# Designing a minibinder against beta-microseminoprotein

An arginine on a loop of beta-microseminoprotein, here from Archelosauria, meets several residues of the starting minibinder at once. Beside it runs a target strand that pairs with the first strand of the 63-residue binder. All structures and outcomes described here are computed, and no affinity has been measured.

Target sequence, possibly one domain of the protein: MGPVSHSKSLKCFENLKITMGCVENRKLYHFGVVWKTKDCFRCECQPRAMICCSLVFRPTKYDRENCIAMFHKKSCSMRVVWKSDPQEPCNVFAGVG

Starting binder: MSERVLELLREVLRAIAKSGRVRPNTAQEWIVKDFEENEKITFTIFFDEEGRVEEVEASVEKQ

Predicted structure:
């Protein structure tokens, strides 16, 4: 059997841990669990893979001369606003998110 | 695109359809950590004006 004393219990523990879920940032997430990361991703643990998508819609095409993109980490959102009047939104023509 | 990457893409597409989170004329970034190959795959999925998948780009990074 295994070279380690109590190999049955050690092998069962290792197999159970390996087959129980995903390990990310030293945390164990069981299969099927969905969570939000510090980097604003929504992740799902599956047996083959961990699958994540961004929660942040990132504007990619807007008037960069007169507008600025502002990131709000707590809400995982970005707003594009006028530099001269940050309370007013700018038009966004394309994005990723 | 390899067979394994295509399988993972299918899972991402199912997740997109299930979520209902599609905006016309935008893209989505999906990150997949493939435990079997120990790789990180980033899919960028482009949607057309009708919300249909127009293009998929994949970037593979060994972990």
């Amino acid at each position: 059997m295994g070279p380690v004393s109590h190999s049955k219990s050690l092998k069962c523990f290792e197999n159970l841990k390996i087959t129980m879920g995903c390990v990310e940032n030293r945390k164990l997430y069981h299969f099927g669990v969905v969570w939000k990361t510090k980097d604003c991703f929504r992740c799902e643990c599956q047996p083959r893979a961990m699958i994540c998508c961004s929660l942040v819609f990132r504007p990619t095409k807007y008037d960069r001369e007169n507008c600025i993109a502002m990131f709000h980490k707590k809400s995982c959102s970005m707003r594009v606003v006028w530099k001269s009047d940050p309370q007013e939104p700018c038009n966004v023509f394309a994005g990723v998110g | 695109m390899s067979e394994r990457v295509l399988e993972l893409l299918r899972e991402v597409l199912r997740a997109i359809a299930k979520s209902g989170r599609v905006r016309p004329n935008t893209a989505q970034e999906w990150i997949v950590k493939d435990f079997e190959e120990n790789e990180k795959i980033t899919f960028t999925i482009f949607f057309d004006e009708e919300g249909r998948v127009e293009e998929v780009e994949a970037s593979v990074e060994k972990q």

Each trial edits the binder and is compared with the baseline, the best design up to that point.

## The arginine loop and the paired strand

The first trial, E37Y, replaces a loop glutamate that only grazes the target's Arg48. The edit is predicted to be tolerated, without gain, and is not kept. The tyrosine is equally peripheral, which probably explains the indifference.

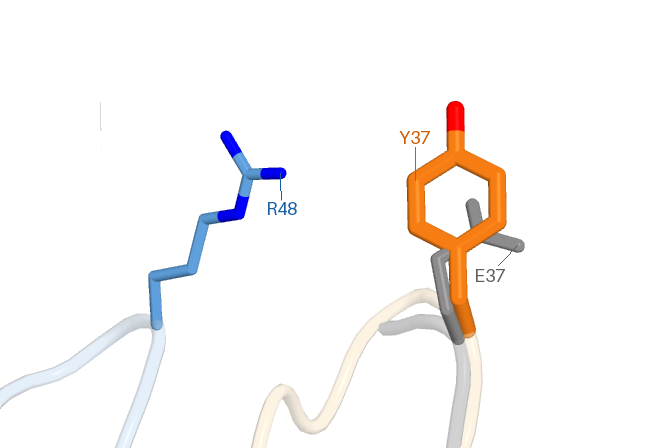
E37Y beside target Arg48, with the old side chain in gray, the new one in orange and the target in blue. Throughout, dashed lines are the polar contacts of just the one model drawn; the description keeps to bonds found in a majority of the models.

E29Y + D34Y alters the binder's strand, where Glu29 pairs its backbone with target Ser54 and Asp34 forms a salt bridge with target Arg48. The combination is predicted to be severely damaging and is discarded. No reliable binding pose emerges, so contacts cannot show which tyrosine is responsible.

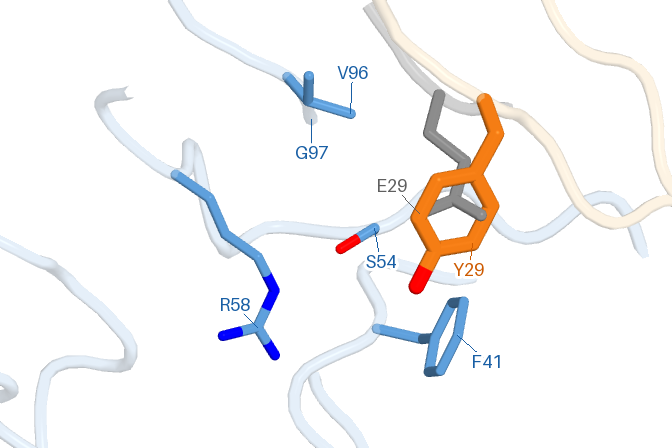
E29Y with target Phe41, Ser54, Arg58, Val96 and Gly97.

E29K + E36Q changes the same Glu29 along with binder Glu36, which rests against target Arg48 in a salt bridge. This pair is expected to enhance affinity and becomes the baseline. Lys29 keeps the backbone bond to target Ser54 and adds one to Gly97, while Gln36 hardly reaches Arg48. Lysine may suit the negatively charged C-terminus at Gly97 better than glutamate does, although the trial does not separate the two edits.

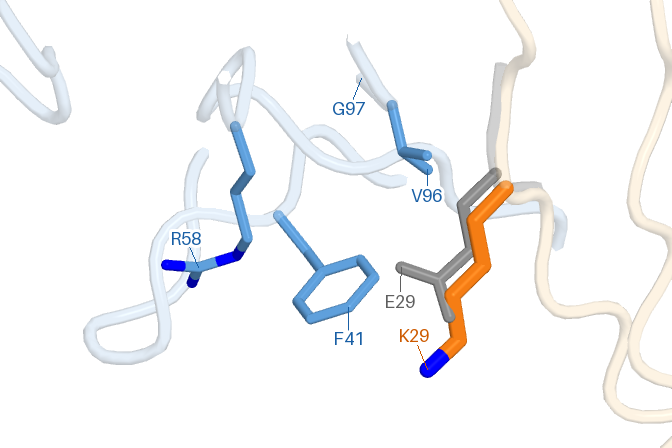
E29K with target Phe41, Arg58, Val96 and Gly97.

T26S removes a methyl group from a binder threonine lying against target Phe57. Predicted affinity is essentially unchanged, and the threonine stays. Ser26 only brushes target Phe57 and Gly95, suggesting that the lost packing matters little.

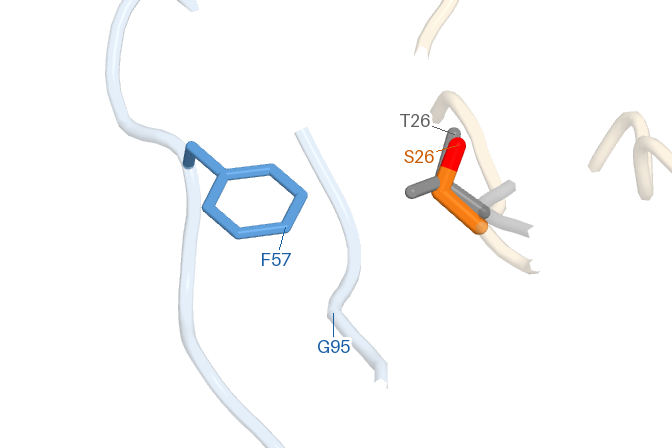
T26S near target Phe57 and Gly95.

In W30I, the outgoing tryptophan covers target Ile51 and Cys53. The edit is expected to reduce affinity and is dropped. Ile30 reaches only Cys53, and a new hydrogen bond from binder Gln28 to the backbone of target Ser54 does not compensate. The broad indole ring probably buries this nonpolar patch more completely.

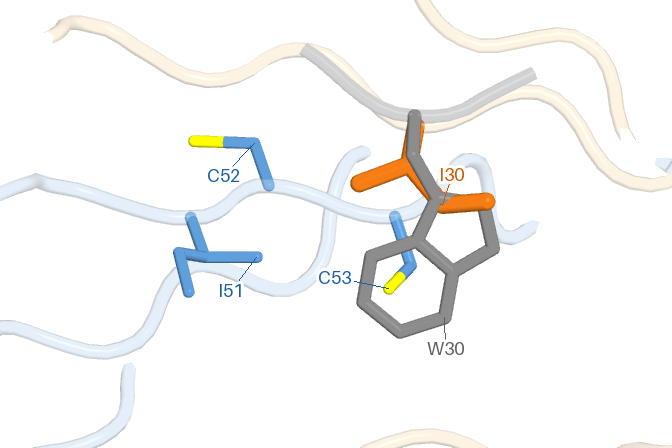
W30I with target Ile51, Cys52 and Cys53.

K33R + F35Y acts at the end of the strand. Binder Lys33 forms a salt bridge with target Glu24 and both packs and pairs with Met50; binder Phe35 nestles among target Cys22, Arg48, Ala49 and Met50, bonding to the Arg48 backbone. Together the edits are predicted to be damaging, and neither is kept. Arg33 reproduces the lysine's contacts, but Tyr35 hydrogen-bonds to the backbone of target Val23 and loses its hold on Arg48. That loss may account for the cost, though either edit could contribute.

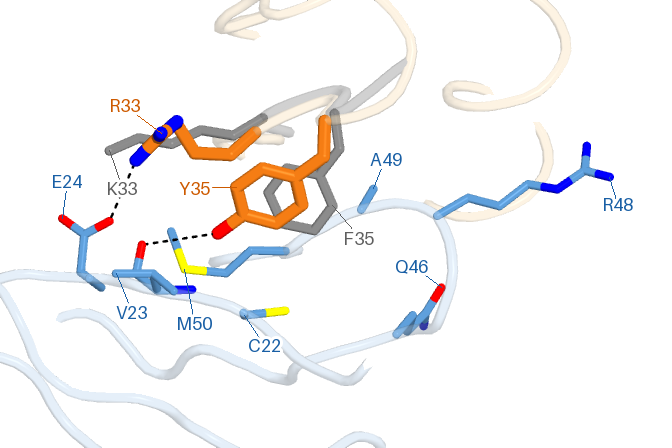
K33R + F35Y among target Cys22, Val23, Glu24, Arg48, Ala49 and Met50.

## The helix face and the target's C-terminal strand

A15R lengthens a binder helix residue that has no persistent contact with the target. It is predicted to be advantageous and joins the baseline. Arg15 forms a salt bridge with target Glu44 and lies against Ile51. Elsewhere, binder Arg4 bonds to the backbone of target Arg48, and binder Lys29 settles against target Phe41. A long side chain apparently lets the helix engage surface that alanine cannot reach.

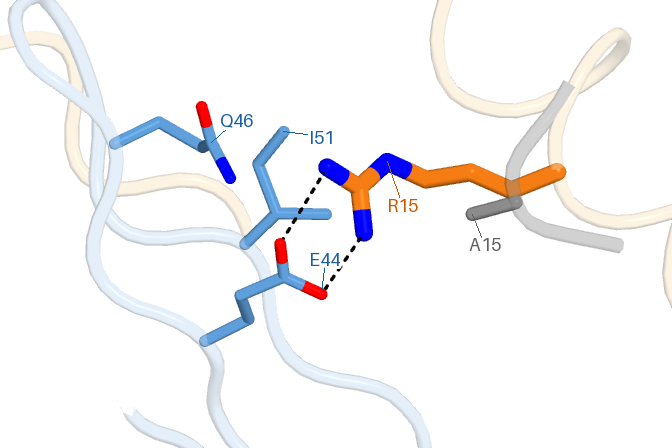
A15R with target Glu44, Gln46 and Ile51.

T26S is now tried in the presence of Arg15, again replacing the threonine that touches target Phe57. This time it is expected to enhance affinity, and it is carried forward. Ser26 retains the Phe57 contact and hydrogen-bonds to the backbone of target Gly95. Arg15 may seat the binder so that the smaller side chain can make this bond, an example of how an edit's value can depend on its background.

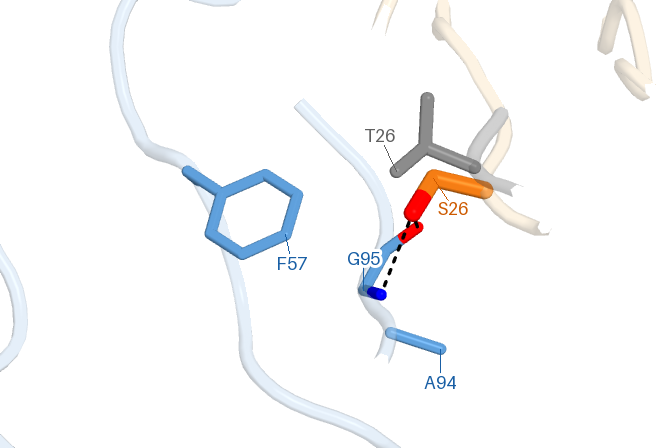
T26S with target Phe57, Ala94 and Gly95.

A27L enlarges a binder alanine that pairs with the backbone of target Gly95 and Gly97 and touches Val96. A large loss of affinity is predicted, so alanine remains. Leu27 preserves those contacts, but its neighbours suffer: binder Ser26 loses its bond to target Gly95, and binder Lys29 loses both target Phe41 and its pairing with Ser54. The extra bulk probably disturbs a closely fitted stretch of strand.

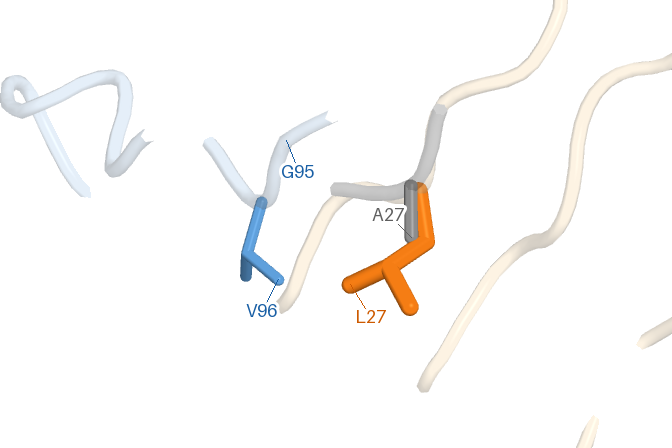
A27L beside target Gly95 and Val96.

E11G + A27V changes that alanine again, together with a helix glutamate that skims target Ile51. The pair is predicted to be strongly damaging and is set aside. Gly11 makes no lasting contact, and Val27 keeps its backbone bonds but no longer packs against target Val96. Binder Arg4, Ser26 and Lys29 also lose contacts. Crowding at position 27 would agree with the leucine result, but glycine may additionally weaken the helix.

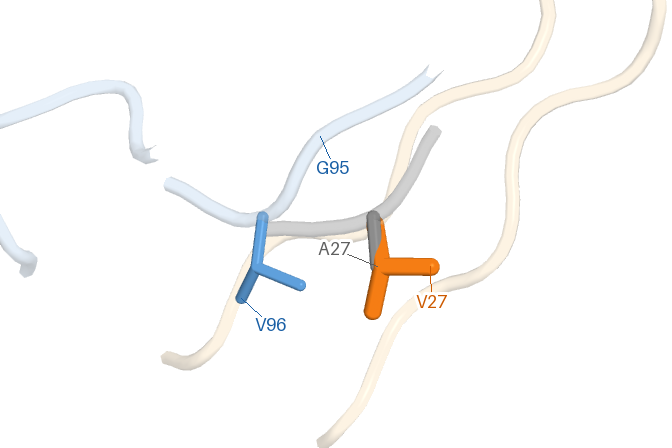
A27V beside target Gly95 and Val96.

## Around the target's Arg48 and Phe57

F35Y, alone this time, adds a hydroxyl to the binder ring seated among target Cys22, Arg48, Ala49 and Met50. The prediction is neutral, and phenylalanine is retained. Tyr35 keeps the packing and the Arg48 backbone bond while hydrogen-bonding to target Glu24. Either ring seems to fit, so the earlier loss with K33R may reflect that edit, the combination or the older baseline.

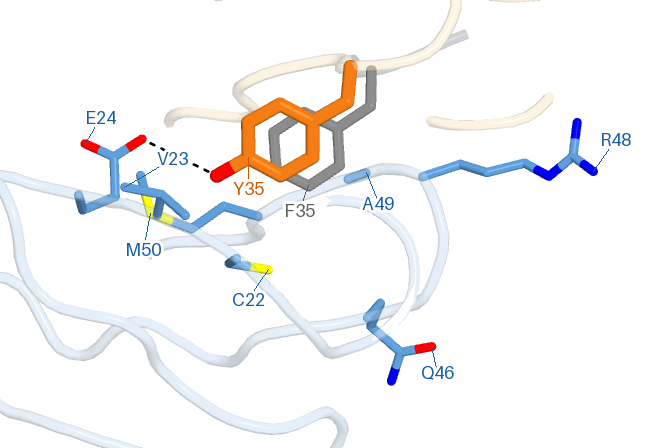
F35Y among target Cys22, Val23, Glu24, Arg48, Ala49 and Met50.

E7T replaces a helix glutamate that forms a salt bridge with target Arg48. It is predicted to be tolerated, leaving the baseline as it is. Thr7 has no stable contact and binder Arg4 disengages, but binder Asp34 takes up a salt bridge with Arg48 and binder Gln36 packs against it. The arginine appears able to exchange partners at little cost.

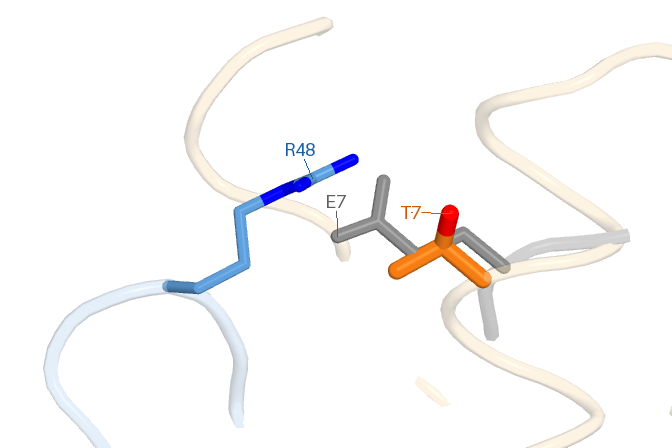
E7T near target Arg48.

R23L + N25T edits binder Arg23, which leans on target Phe57, and binder Asn25, which lightly touches target Ala94 and Gly95. The combination is expected to reduce affinity sharply and is not adopted. Leu23 loses contact with the target, Thr25 grazes target Phe57, Gly95 and Gly97, and binder Ser26 gains a backbone bond to Gly95. The turn leading into the strand may be rearranged, but these contacts hardly explain so large a loss.

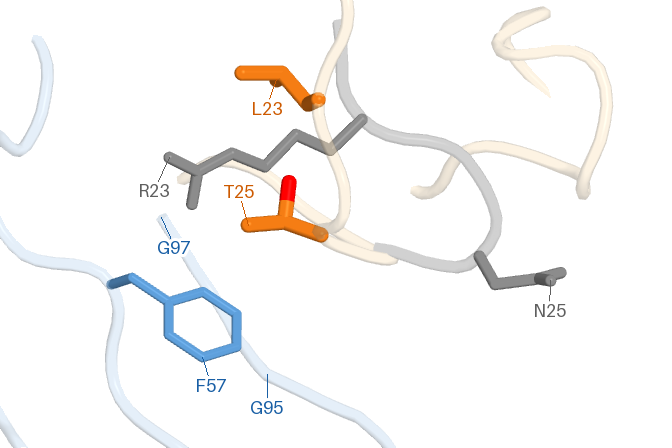
R23L + N25T near target Phe57, Gly95 and Gly97, with the old binder laid onto the new pose.

## Charged side chains across the interface

R15M + K29E removes two positive charges. Binder Arg15 engages target Glu44 and Ile51, while binder Lys29 rests on target Phe41 and pairs with Ser54 and Gly97. Predicted affinity falls, and both original residues stay. Met15 packs against Glu44 and Ile51 without a salt bridge, and Glu29 keeps only the Ser54 pairing. Binder Glu11 gains contact with target Gln46, but binder Arg4 and Ser26 lose their hydrogen bonds to the target backbone. Glutamate may be poorly suited to the nearby C-terminus, though its effect is not isolated.

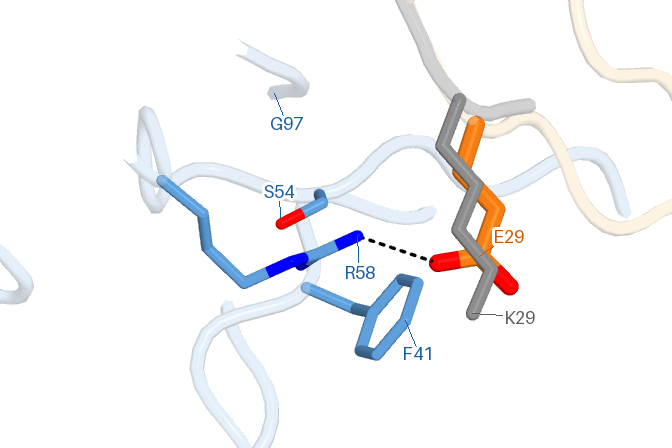
K29E with target Phe41, Ser54, Arg58 and Gly97.

Q36S shortens a binder glutamine that, in the current baseline, hydrogen-bonds to target Arg48. No appreciable change in affinity is expected, and the edit is not kept. Ser36 scarcely touches the arginine, implying that this bond contributes little.

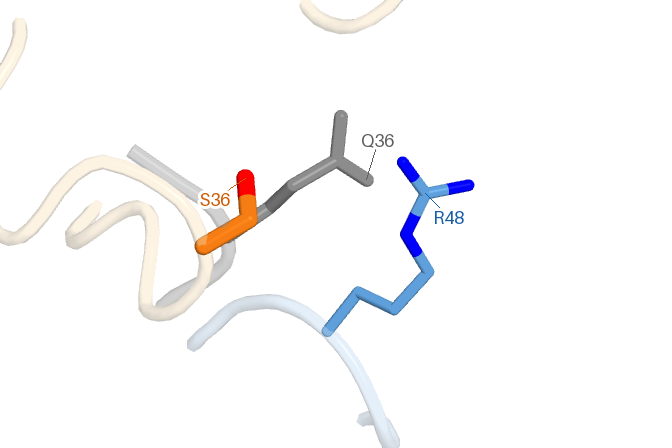
Q36S near target Arg48.

R15M + R23L replaces the binder arginine at target Glu44 and Ile51 and the one at target Phe57. The pair is predicted to be tolerated but does not displace the baseline. Met15 still covers Ile51, Leu23 packs against target Phe57 and Gly97, and binder Glu11 engages target Gln46 and Ile51. Nonpolar contact, perhaps helped by Glu11, seems able to replace the salt bridge. The result also casts suspicion on K29E and N25T in the earlier pairs, although neither is tested alone.

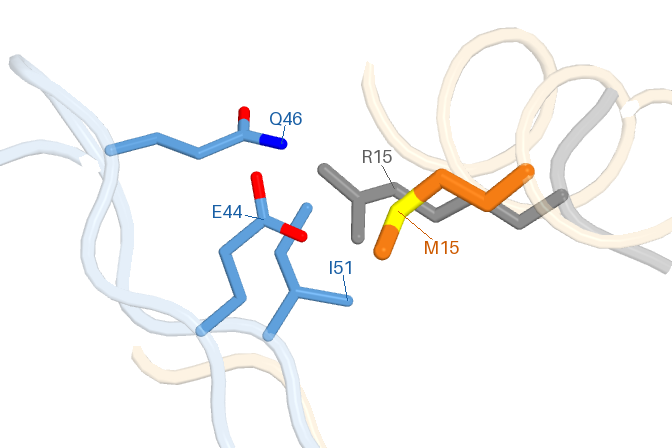
R15M with target Glu44, Gln46 and Ile51.

D34Y replaces a binder aspartate that now makes only glancing contact with target Arg48 and Ala49. It is predicted to be severely damaging and is rejected. Tyr34 packs against both residues, but the pose shifts: binder Arg15 trades its salt bridge with target Glu44 for a backbone bond to Pro47, binder Arg4 leaves target Arg48, and binder Arg21 approaches the like-charged target Arg42. The ring probably fits only by displacing the binder, which may also bear on the E29Y + D34Y result.

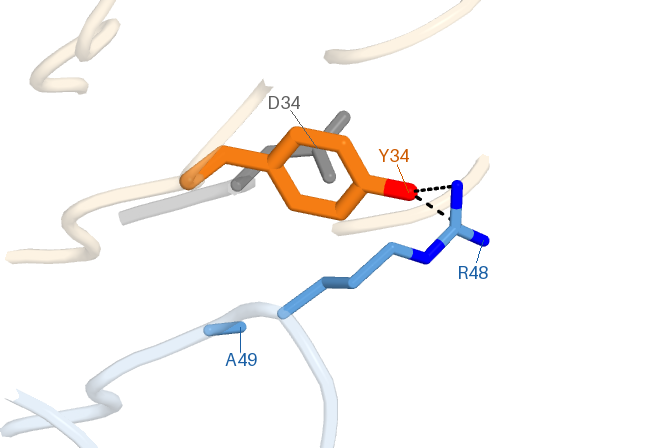
D34Y beside target Arg48 and Ala49.

## What the target favors

The best design carries A15R + T26S + E29K + E36Q. It has a confidently modelled interface and is predicted to bind far better than the starting design.

Final binder: MSERVLELLREVLRRIAKSGRVRPNSAQKWIVKDFQENEKITFTIFFDEEGRVEEVEASVEKQ

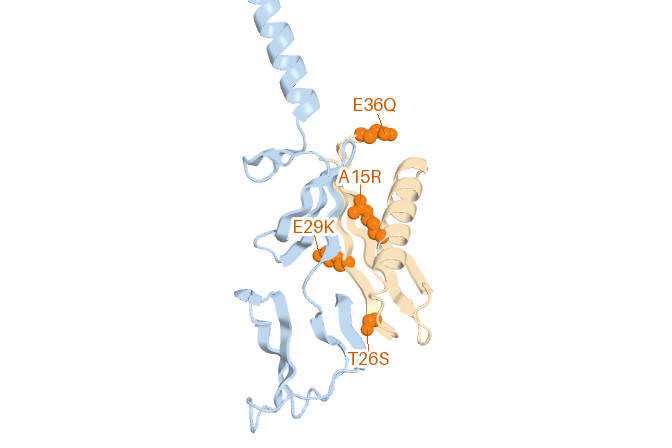
The final complex, with the target in pale blue, the binder in pale orange and the side chains that differ from the start as orange spheres.

The predictions favor a binder whose strand, through positions 27, 29, 31 and 33, pairs with the target's Met50 to Ser54 strand and its C-terminus. Along that binder strand, they favor serine at 26 once Arg15 is present, a small alanine at 27, lysine over glutamate at 29, and tryptophan at 30 to cover target Ile51 and Cys53. Binder Ile31 and Val32 supply further nonpolar packing but are never varied, and Lys33 complements target Glu24.

Beyond the strand, the predictions favor phenylalanine or tyrosine at binder position 35, against target Cys22 and Met50, and a long side chain at 15 that reaches target Ile51, with arginine the best supported. Binder positions 7, 36 and 37, around target Arg48, are forgiving. They disfavor added bulk at binder position 27, tyrosine at 34, isoleucine in place of Trp30, and the combinations K33R + F35Y and R23L + N25T. Above all, new local contacts appear to be worth little if they disturb the strand pairing or move the binder from its pose.